Designing a two-helix binder for an archaeal gamma carbonic anhydrase

How do you cover a surface that is greasy and charged at once? The target here is a gamma carbonic anhydrase family protein from an archaeon, and the chosen site centers on a long helix. Leucines on that helix offer grip to an apolar side chain, but acidic and basic residues sit among them, so a binder has to bury grease while matching charge. Beside the helix, strands and loops add a mixed patch of isoleucines and polar groups.

Target sequence: MPLIEYFGKLPKVHPKAYVSPNAFVSGSVELDEGASIFDYAVVRGDFSTIKIGKYSNIQDNCSVHAGVTPCIIGDYVTVGHGAVVHGATIGNYVIVGINSTVLDGAVIGDRCIIGAGAVVTPNTKIPSNSLVLGNPAKPVKELEERHIATIKLSAESYAELAQKYKQLLEGKK

The starting binder is a 66-residue minibinder that meets this site with two helices and a short C-terminal tail.

Starting binder sequence: MLEGMSPEEMFDFLPKALREFREFDKRAAAAAEAAGASPEEKMRFLKRSIRILRRLLDLMHTYATL

Co-folded model of the target and the binder:
Amino acid sequence: MPLIEYFGKLPKVHPKAYVSPNAFVSGSVELDEGASIFDYAVVRGDFSTIKIGKYSNIQDNCSVHAGVTPCIIGDYVTVGHGAVVHGATIGNYVIVGINSTVLDGAVIGDRCIIGAGAVVTPNTKIPSNSLVLGNPAKPVKELEERHIATIKLSAESYAELAQKYKQLLEGKK
Amino acid sequence: MLEGMSPEEMFDFLPKALREFREFDKRAAAAAEAAGASPEEKMRFLKRSIRILRRLLDLMHTYATL
């Protein structure tokens, strides 16, 4: 069981959520319905809470850490391979791109795409409906309906993938 | 089929392919259940579904975060 109690706080995992056996999840972490944590992700709620909303996914090799600042991740969020979310607030319907970094006090609005490799610096406020690129990351344009549809499709499809992995592991018993 | 597509063409194509596969996969799973597929047959379908879904998602994410 990859769920680790830390200072009396045990992660709370909804019965319909998925946590990979190869993940590390410790402390004050709440994982909502349909949410998922994939292989070799590290999710640590050391001194404050991590909340991961419905049908959101934390992909391979991600680091999600709540030190002093809570880490709030909304619904239908995809945190892409190797991304770092550190003490940040992320709205609903967001893609956090592969190998991107979102730092303490940053607030990402709803319906955003954080580009691969982008660095959202501390306390940065990103308005809703933004494509965000670079280091330091900046909003560069508003998203179109087709981008928003892709964000939703991504989250739903990863939730389905997670349930298939859950079935696969249960079938091995 | 993906050879020769621009990044913009890939961005438009991959979500469509993913939606079509998800619909096909749901129908295939329901049909296998209705036909009384053995546990072993169901496991083979599940593994294939995982492989295809993961590949489509990996490709879609490559082009969605550009």

In the starting model, the binder's helix 1 faces the target's charges: Glu8 and Asp12 pair with Arg146, Arg22 with Glu156 and Glu160, and Asp25 with Lys164. Helix 2 supplies most of the grease, with Leu46, Ile50, Leu53 and Leu57 lying along the target helix.

Structures and outcomes alike are a prediction model's reading of the interface, not laboratory measurements. Each mutant below is compared with the incumbent, the best design so far.

1. Does Met43Arg, at the start of the binder's helix 2, weaken or strengthen binding to the target?

Prediction: Neither; it's steady, and the incumbent stays. Met43 rests against the target's Gly171. Arg43 instead reaches Leu168, touching its side chain and hydrogen-bonding to its backbone. One modest contact seems to replace another, which may be why little changes.

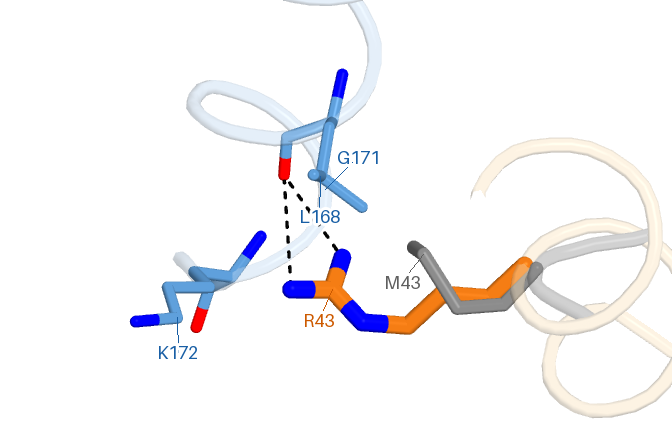
Met43Arg on the binder, with target residues Leu168, Gly171 and Lys172; old side chain gray, new one orange, target residues blue. In every panel, a dashed line is a polar contact in that particular model; some don't hold up in repeat predictions, and the text doesn't count them.

2. Sort Leu46His, in the binder's helix 2, into one of three bins: stronger binder, weaker binder, or no change.

Prediction: Weaker binder, so the substitution is dropped. Leu46 nestles among the target's Lys164, Gln167 and Leu168, while His46 keeps only Gln167. A likely reason is that the more polar imidazole is a poor substitute for leucine's greasy contact with Leu168.

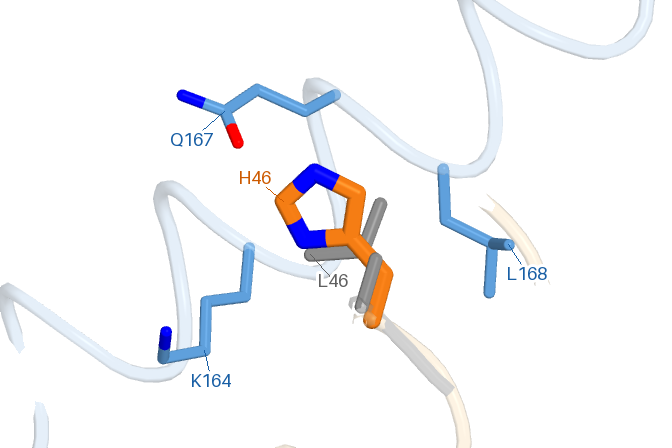
Leu46His on the binder, with target residues Lys164, Gln167 and Leu168.

3. Would the Leu53Trp mutant, changed in the middle of helix 2, bind the target weaker than the incumbent, or stronger?

Prediction: Weaker, most likely; the incumbent stays. Leu53 sits against the target's Glu160, Leu161 and Lys164. Trp53 still meets Glu160 and Lys164 and adds Ser157, but loses Leu161. Nearby, the binder's Leu18 lets go of Ser157 and Ser49 of Lys164. The large indole probably crowds a place that leucine fills neatly.

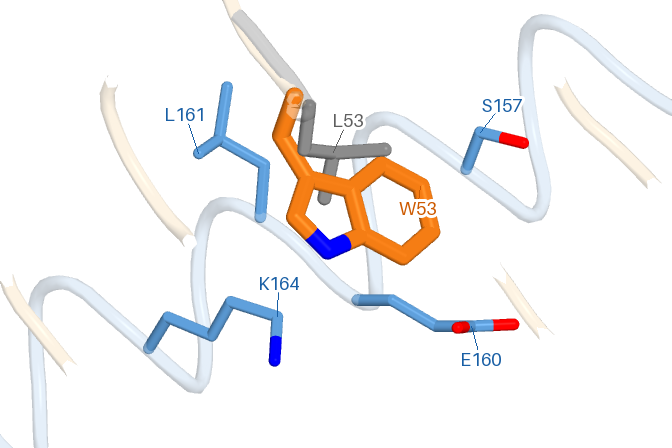
Leu53Trp on the binder, with target residues Ser157, Glu160, Leu161 and Lys164.

4. Before I put Phe11Ala, in the binder's helix 1, on the order sheet, tell me: does it hurt binding to the target?

Prediction: No, it actually helps, and Phe11Ala is carried forward. That is surprising on the contacts alone. Phe11 covers the target's Arg146 and His147, whereas Ala11 has no lasting contact, and the binder's Glu8 and Asp12 also lose their salt bridges with Arg146. The one gain is Arg54 against Leu161. The contacts don't explain the improvement.

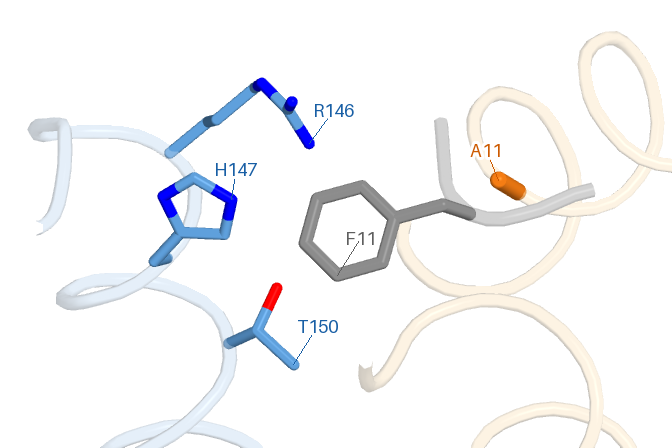
Phe11Ala on the binder, with target residues Arg146, His147 and Thr150.

5. How does the His61Gln mutant, changed near the end of helix 2, compare with the incumbent in its affinity for the target?

Prediction: It outperforms the incumbent and replaces it. His61 hydrogen-bonds to the target's Ser154 and touches Tyr158. Gln61 hydrogen-bonds to Gln59 and Tyr158 and rests against Ile98. Elsewhere on the binder, Asp58 gains a hydrogen bond to His81, and Leu57 and Thr65 meet Leu161 and Leu131. A flexible, neutral amide plausibly suits these polar neighbors.

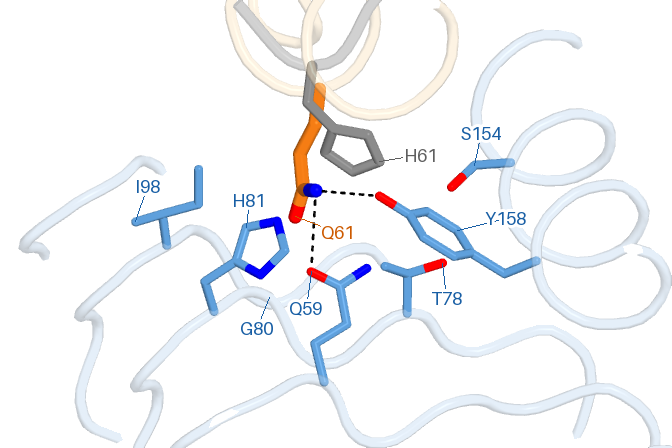
His61Gln on the binder, with target residues Gln59, Thr78, Gly80, His81, Ile98, Ser154 and Tyr158.

6. Do Leu18Ala and Arg22Val in helix 1, together with Met60Lys in helix 2, weaken or strengthen binding to the target?

Prediction: They weaken it severely, and all three are dropped. In the incumbent, Leu18 covers the target's Leu153 and Ser157, Arg22 pairs with Glu156 and Glu160, and Met60 lies against Thr150, Leu153 and Ser154. The model can't place the mutant reliably, so it offers no new contacts to read. Losing Arg22's positive charge opposite two glutamates may contribute, but the three changes can't be separated.

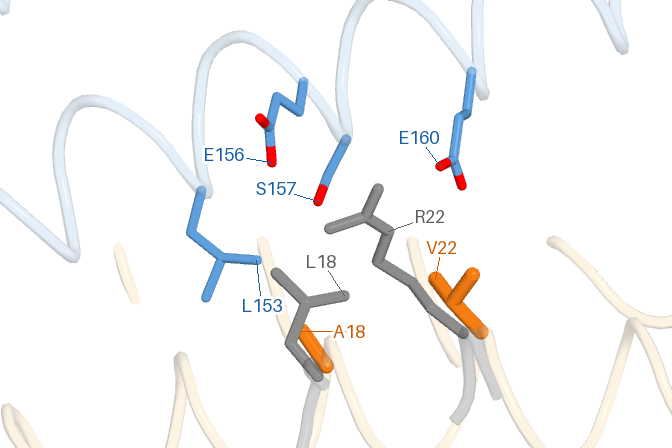
Leu18Ala and Arg22Val laid onto the earlier design's pose, with target residues Leu153, Glu156, Ser157 and Glu160.

7. Sort the combination of Glu8Arg and Leu18Val in helix 1 with Leu66Phe in the C-terminal tail into one of three bins: stronger binder, weaker binder, or no change.

Prediction: Stronger binder, and all three are carried forward. Glu8 had no lasting contact; Arg8 now lies against the target's Arg146, despite the like charge. Val18 keeps Leu153 but loses Ser157. Residue 66 bonds through its backbone, to Arg146 and His147 before but only Arg146 after. Arg22 swaps its salt bridge with Glu156 for a hydrogen bond to Ser157, still pairing with Glu160. These mixed changes don't explain the gain or show which substitution matters.

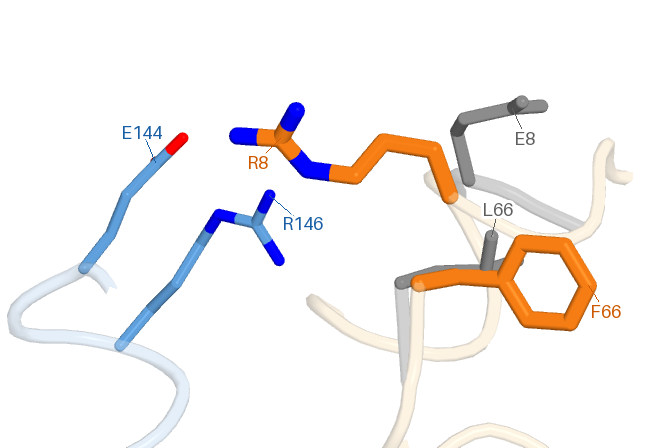
Glu8Arg and Leu66Phe on the binder, with target residues Glu144 and Arg146.

8. Would the mutant carrying Arg19Ala in helix 1, plus Met43Leu and Gln61Phe in helix 2, bind the target weaker than the incumbent, or stronger?

Prediction: Weaker, most likely; none of the three is kept. Ala19 and Leu43 make only faint contact with the target's Leu153 and Leu168, where Arg19 and Met43 sat more firmly. Phe61 gains Thr78, Gly80 and Ile95 and keeps Ile98, but gives up the hydrogen bonds to Gln59 and Tyr158. An aromatic ring can't replace the amide's polar bonds, one possible cause among three.

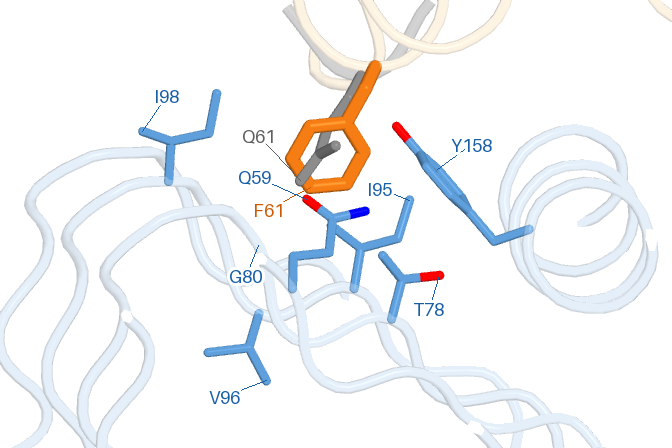
Gln61Phe on the binder, with target residues Gln59, Thr78, Gly80, Ile95, Val96, Ile98 and Tyr158.

9. Before I put Leu57Tyr, in the binder's helix 2, on the order sheet, tell me: does it hurt binding to the target?

Prediction: Yes, binding suffers, and the incumbent stays. Both Leu57 and Tyr57 touch the target's Ser157, Tyr158 and Leu161, so the direct contacts look unchanged. Around them, though, the binder's Leu53 loses Leu161 and Arg22 loses its close packing with Glu160. The bulkier tyrosine may be pushing its neighbors out of place.

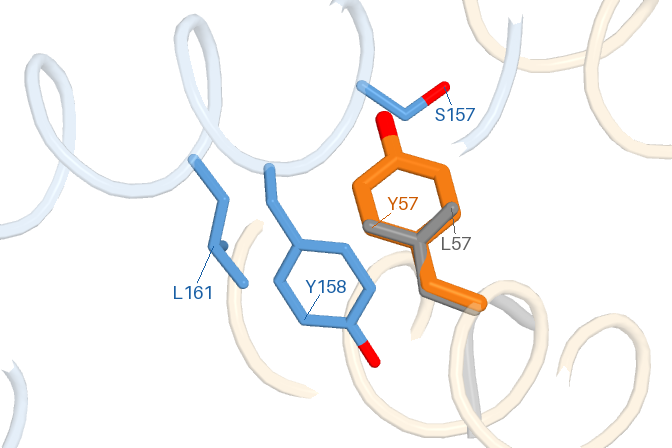
Leu57Tyr on the binder, with target residues Ser157, Tyr158 and Leu161.

10. How does the mutant with Asp12Asn in helix 1, plus Leu46Ala and Arg54His in helix 2, compare with the incumbent in its affinity for the target?

Prediction: It falls short of the incumbent, and all three are dropped. Residue 12 only grazes the target's Arg146 either way. His54 keeps Arg54's contact with Leu161 and hydrogen bond to Tyr165. Ala46 loses everything Leu46 held: Lys164, Gln167 and Leu168. Alanine's small size is a plausible culprit, though the trio was modeled only together.

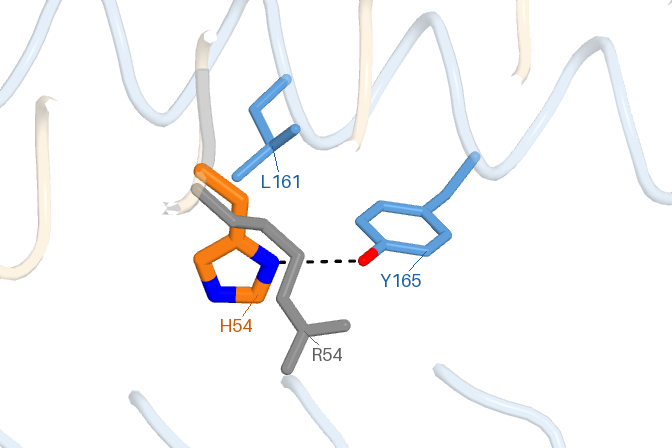
Arg54His on the binder, with target residues Leu161 and Tyr165.

11. Do Arg19Asp, Arg22Glu and Asp25Arg, all in the binder's helix 1, weaken or strengthen binding to the target?

Prediction: They weaken it severely; the incumbent stays. In the incumbent, Arg19 covers the target's Leu153, Arg22 pairs with Glu160, and Asp25 pairs with Lys164. The mutant can't be placed reliably. Reversing the charges would set Glu22 near glutamates and Arg25 near a lysine, and that repulsion is a reasonable suspect, though no single change is isolated.

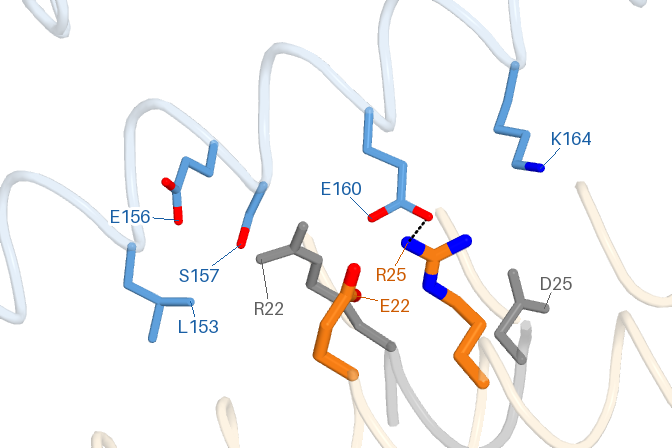
Arg22Glu and Asp25Arg on the binder, with target residues Leu153, Glu156, Ser157, Glu160 and Lys164.

12. Sort the combination of Leu53Met and Leu57Gln in helix 2 with Ala64Leu in the tail into one of three bins: stronger binder, weaker binder, or no change.

Prediction: Weaker binder, so none is kept. Met53 holds the target's Leu161 and Lys164 just as Leu53 did. Gln57 hydrogen-bonds to Ser157 but loses Leu161. Leu64 sits more firmly against Ile95, Ile113 and Thr150 than Ala64 did. Gln57 trades grease for polarity beside a leucine, which may cost something, but the contacts don't settle which change is to blame.

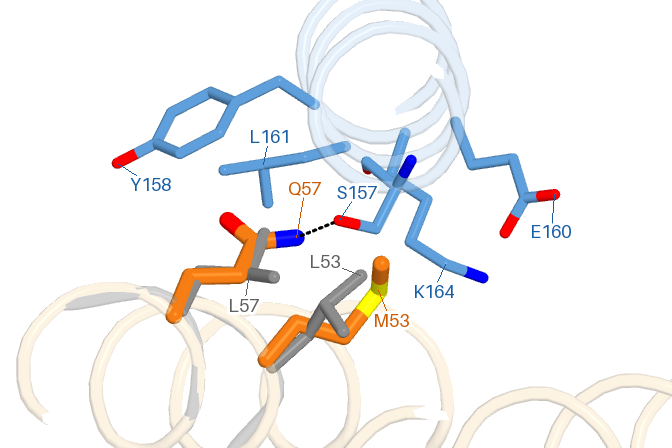
Leu53Met and Leu57Gln on the binder, with target residues Ser157, Tyr158, Glu160, Leu161 and Lys164.

13. Would the Met43Phe mutant, changed at the start of helix 2, bind the target weaker than the incumbent, or stronger?

Prediction: Probably neither; roughly equal, and the incumbent stays. Met43 touches the target's Leu168 and Gly171, and Phe43 keeps only Leu168. Both side chains are apolar, so the leucine contact may be enough to hold things level.

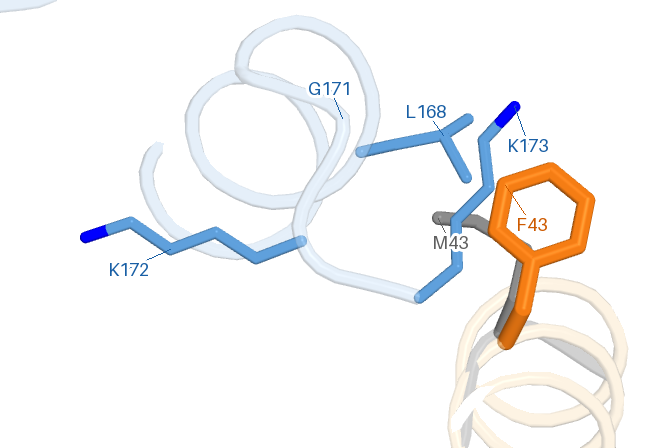
Met43Phe on the binder, with target residues Leu168, Gly171, Lys172 and Lys173.

14. Before I put Arg54Asn, Leu57Tyr and Gln61Asn, all in helix 2, on the order sheet, tell me: do they hurt binding to the target?

Prediction: Yes, binding suffers badly, and all three are dropped. Asn54 keeps the hydrogen bond to the target's Tyr165 but loses Leu161. Tyr57 touches the same residues as Leu57. Asn61 bonds to Ser154, giving up Gln59, Tyr158 and Ile98. Leu57Tyr alone was already predicted weaker; asparagine's shorter reach at 54 and 61 may add to the loss.

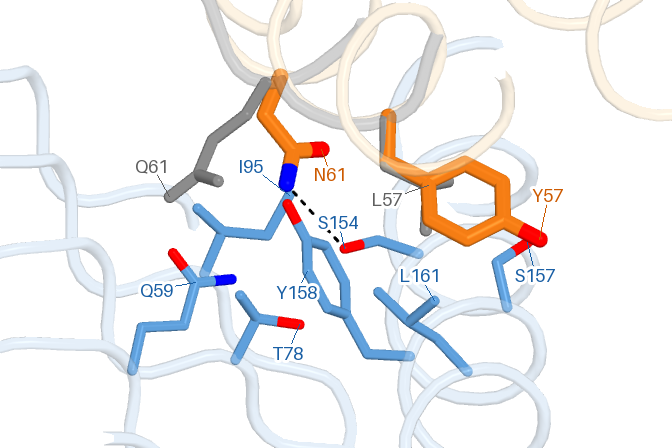
Leu57Tyr and Gln61Asn on the binder, with target residues Gln59, Thr78, Ile95, Ser154, Ser157, Tyr158 and Leu161.

15. How does the Met43Tyr mutant, changed at the start of helix 2, compare with the incumbent in its affinity for the target?

Prediction: It matches the incumbent closely, so the incumbent stays. Tyr43 keeps Met43's contact with the target's Leu168 and loses the one with Gly171. The added hydroxyl finds no listed partner, and this position seems to tolerate varied side chains.

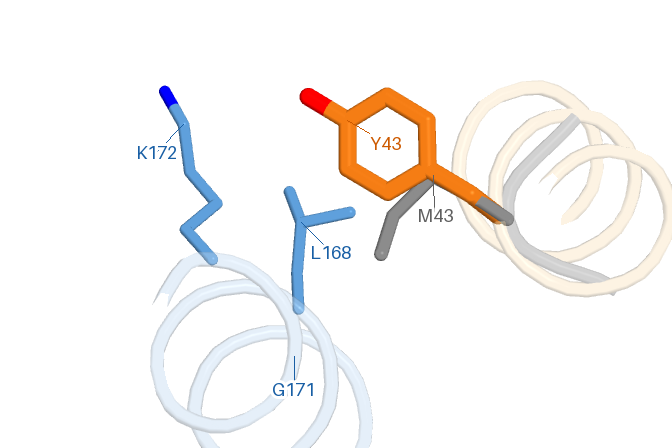
Met43Tyr on the binder, with target residues Leu168, Gly171 and Lys172.

16. Do Arg54Leu, Leu57Phe and Met60Gln, all in the binder's helix 2, weaken or strengthen binding to the target?

Prediction: They weaken it severely, and none is kept. Leu54 only grazes the target's Leu161 and Tyr165, and the hydrogen bond to Tyr165 is gone. Phe57 touches the same three residues as Leu57. Gln60 keeps Thr150 but loses Leu153 and Ser154. Losing polarity at 54 and grease at 60 could both matter; the trio doesn't say which dominates.

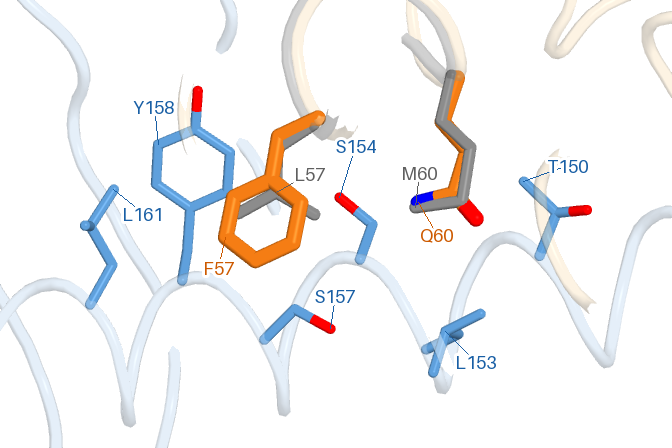
Leu57Phe and Met60Gln on the binder, with target residues Thr150, Leu153, Ser154, Ser157, Tyr158 and Leu161.

17. Sort Arg54Gln, in the binder's helix 2, into one of three bins: stronger binder, weaker binder, or no change.

Prediction: No change, and the incumbent stays. Gln54 preserves both of Arg54's contacts, resting against the target's Leu161 and hydrogen-bonding to Tyr165. The positive charge therefore seems less important here than a polar side chain long enough to do both.

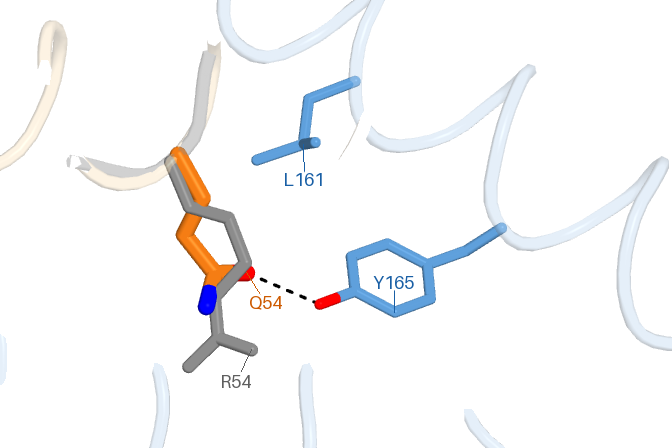
Arg54Gln on the binder, with target residues Leu161 and Tyr165.

18. Would the Leu57Ala mutant, changed in the binder's helix 2, bind the target weaker than the incumbent, or stronger?

Prediction: Probably neither; roughly equal, and the incumbent stays. Ala57 keeps the target's Tyr158 but loses Ser157 and Leu161. Meanwhile the binder's Arg22 regains its salt bridge with Glu156, and Arg54 forms one with Asp60. Those new charge pairs may offset the lost grease.

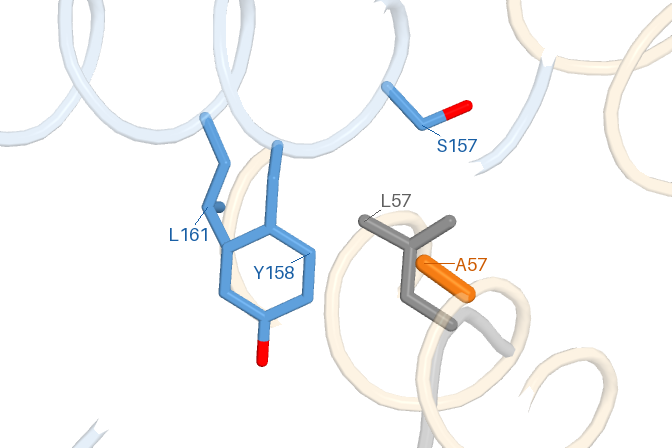
Leu57Ala on the binder, with target residues Ser157, Tyr158 and Leu161.

The overall best is therefore the design carrying Glu8Arg, Phe11Ala, Leu18Val, His61Gln and Leu66Phe, predicted to be a far stronger binder than the start.

Final binder sequence: MLEGMSPREMADFLPKAVREFREFDKRAAAAAEAAGASPEEKMRFLKRSIRILRRLLDLMQTYATF

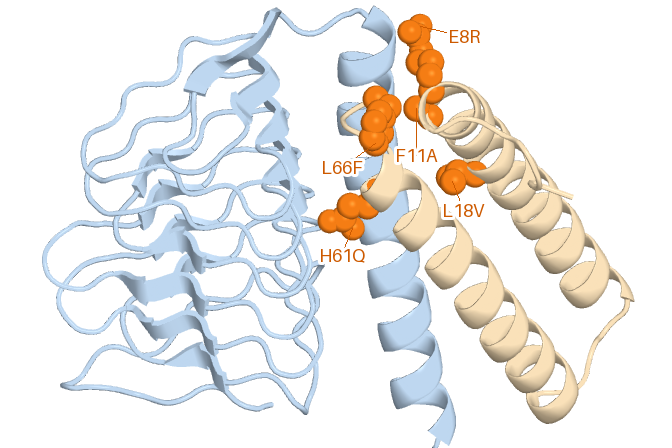
The whole final complex, target pale blue and binder pale orange, with the side chains that differ from the start as orange spheres.

What does this target want from a binder? The predictions favor a greasy helix 2 along the target's helix. Position 46 wants leucine, since histidine alone was weaker and alanine was weaker in company. Position 53 favors leucine over bulky tryptophan. Position 57 accepts leucine or alanine but not tyrosine, so contact there matters less than avoiding bulk. Position 43 is forgiving: arginine, phenylalanine and tyrosine all held level.

Polar reach matters at the edges. Glutamine at 61 is favored over histidine, and arginine or glutamine serves at 54, where both touch Leu161 and Tyr165.

On helix 1, keeping Arg22 opposite the target's glutamates and Asp25 opposite Lys164 looks prudent, though their replacements were modeled only in groups. The same doubt covers Met60, whose replacements came in two poor combinations. Near Arg146, the predictions favor alanine at 11, and arginine at 8 as part of a winning trio, for reasons the contacts leave open. Above all, avoid reversing helix 1's charges or crowding the middle of helix 2.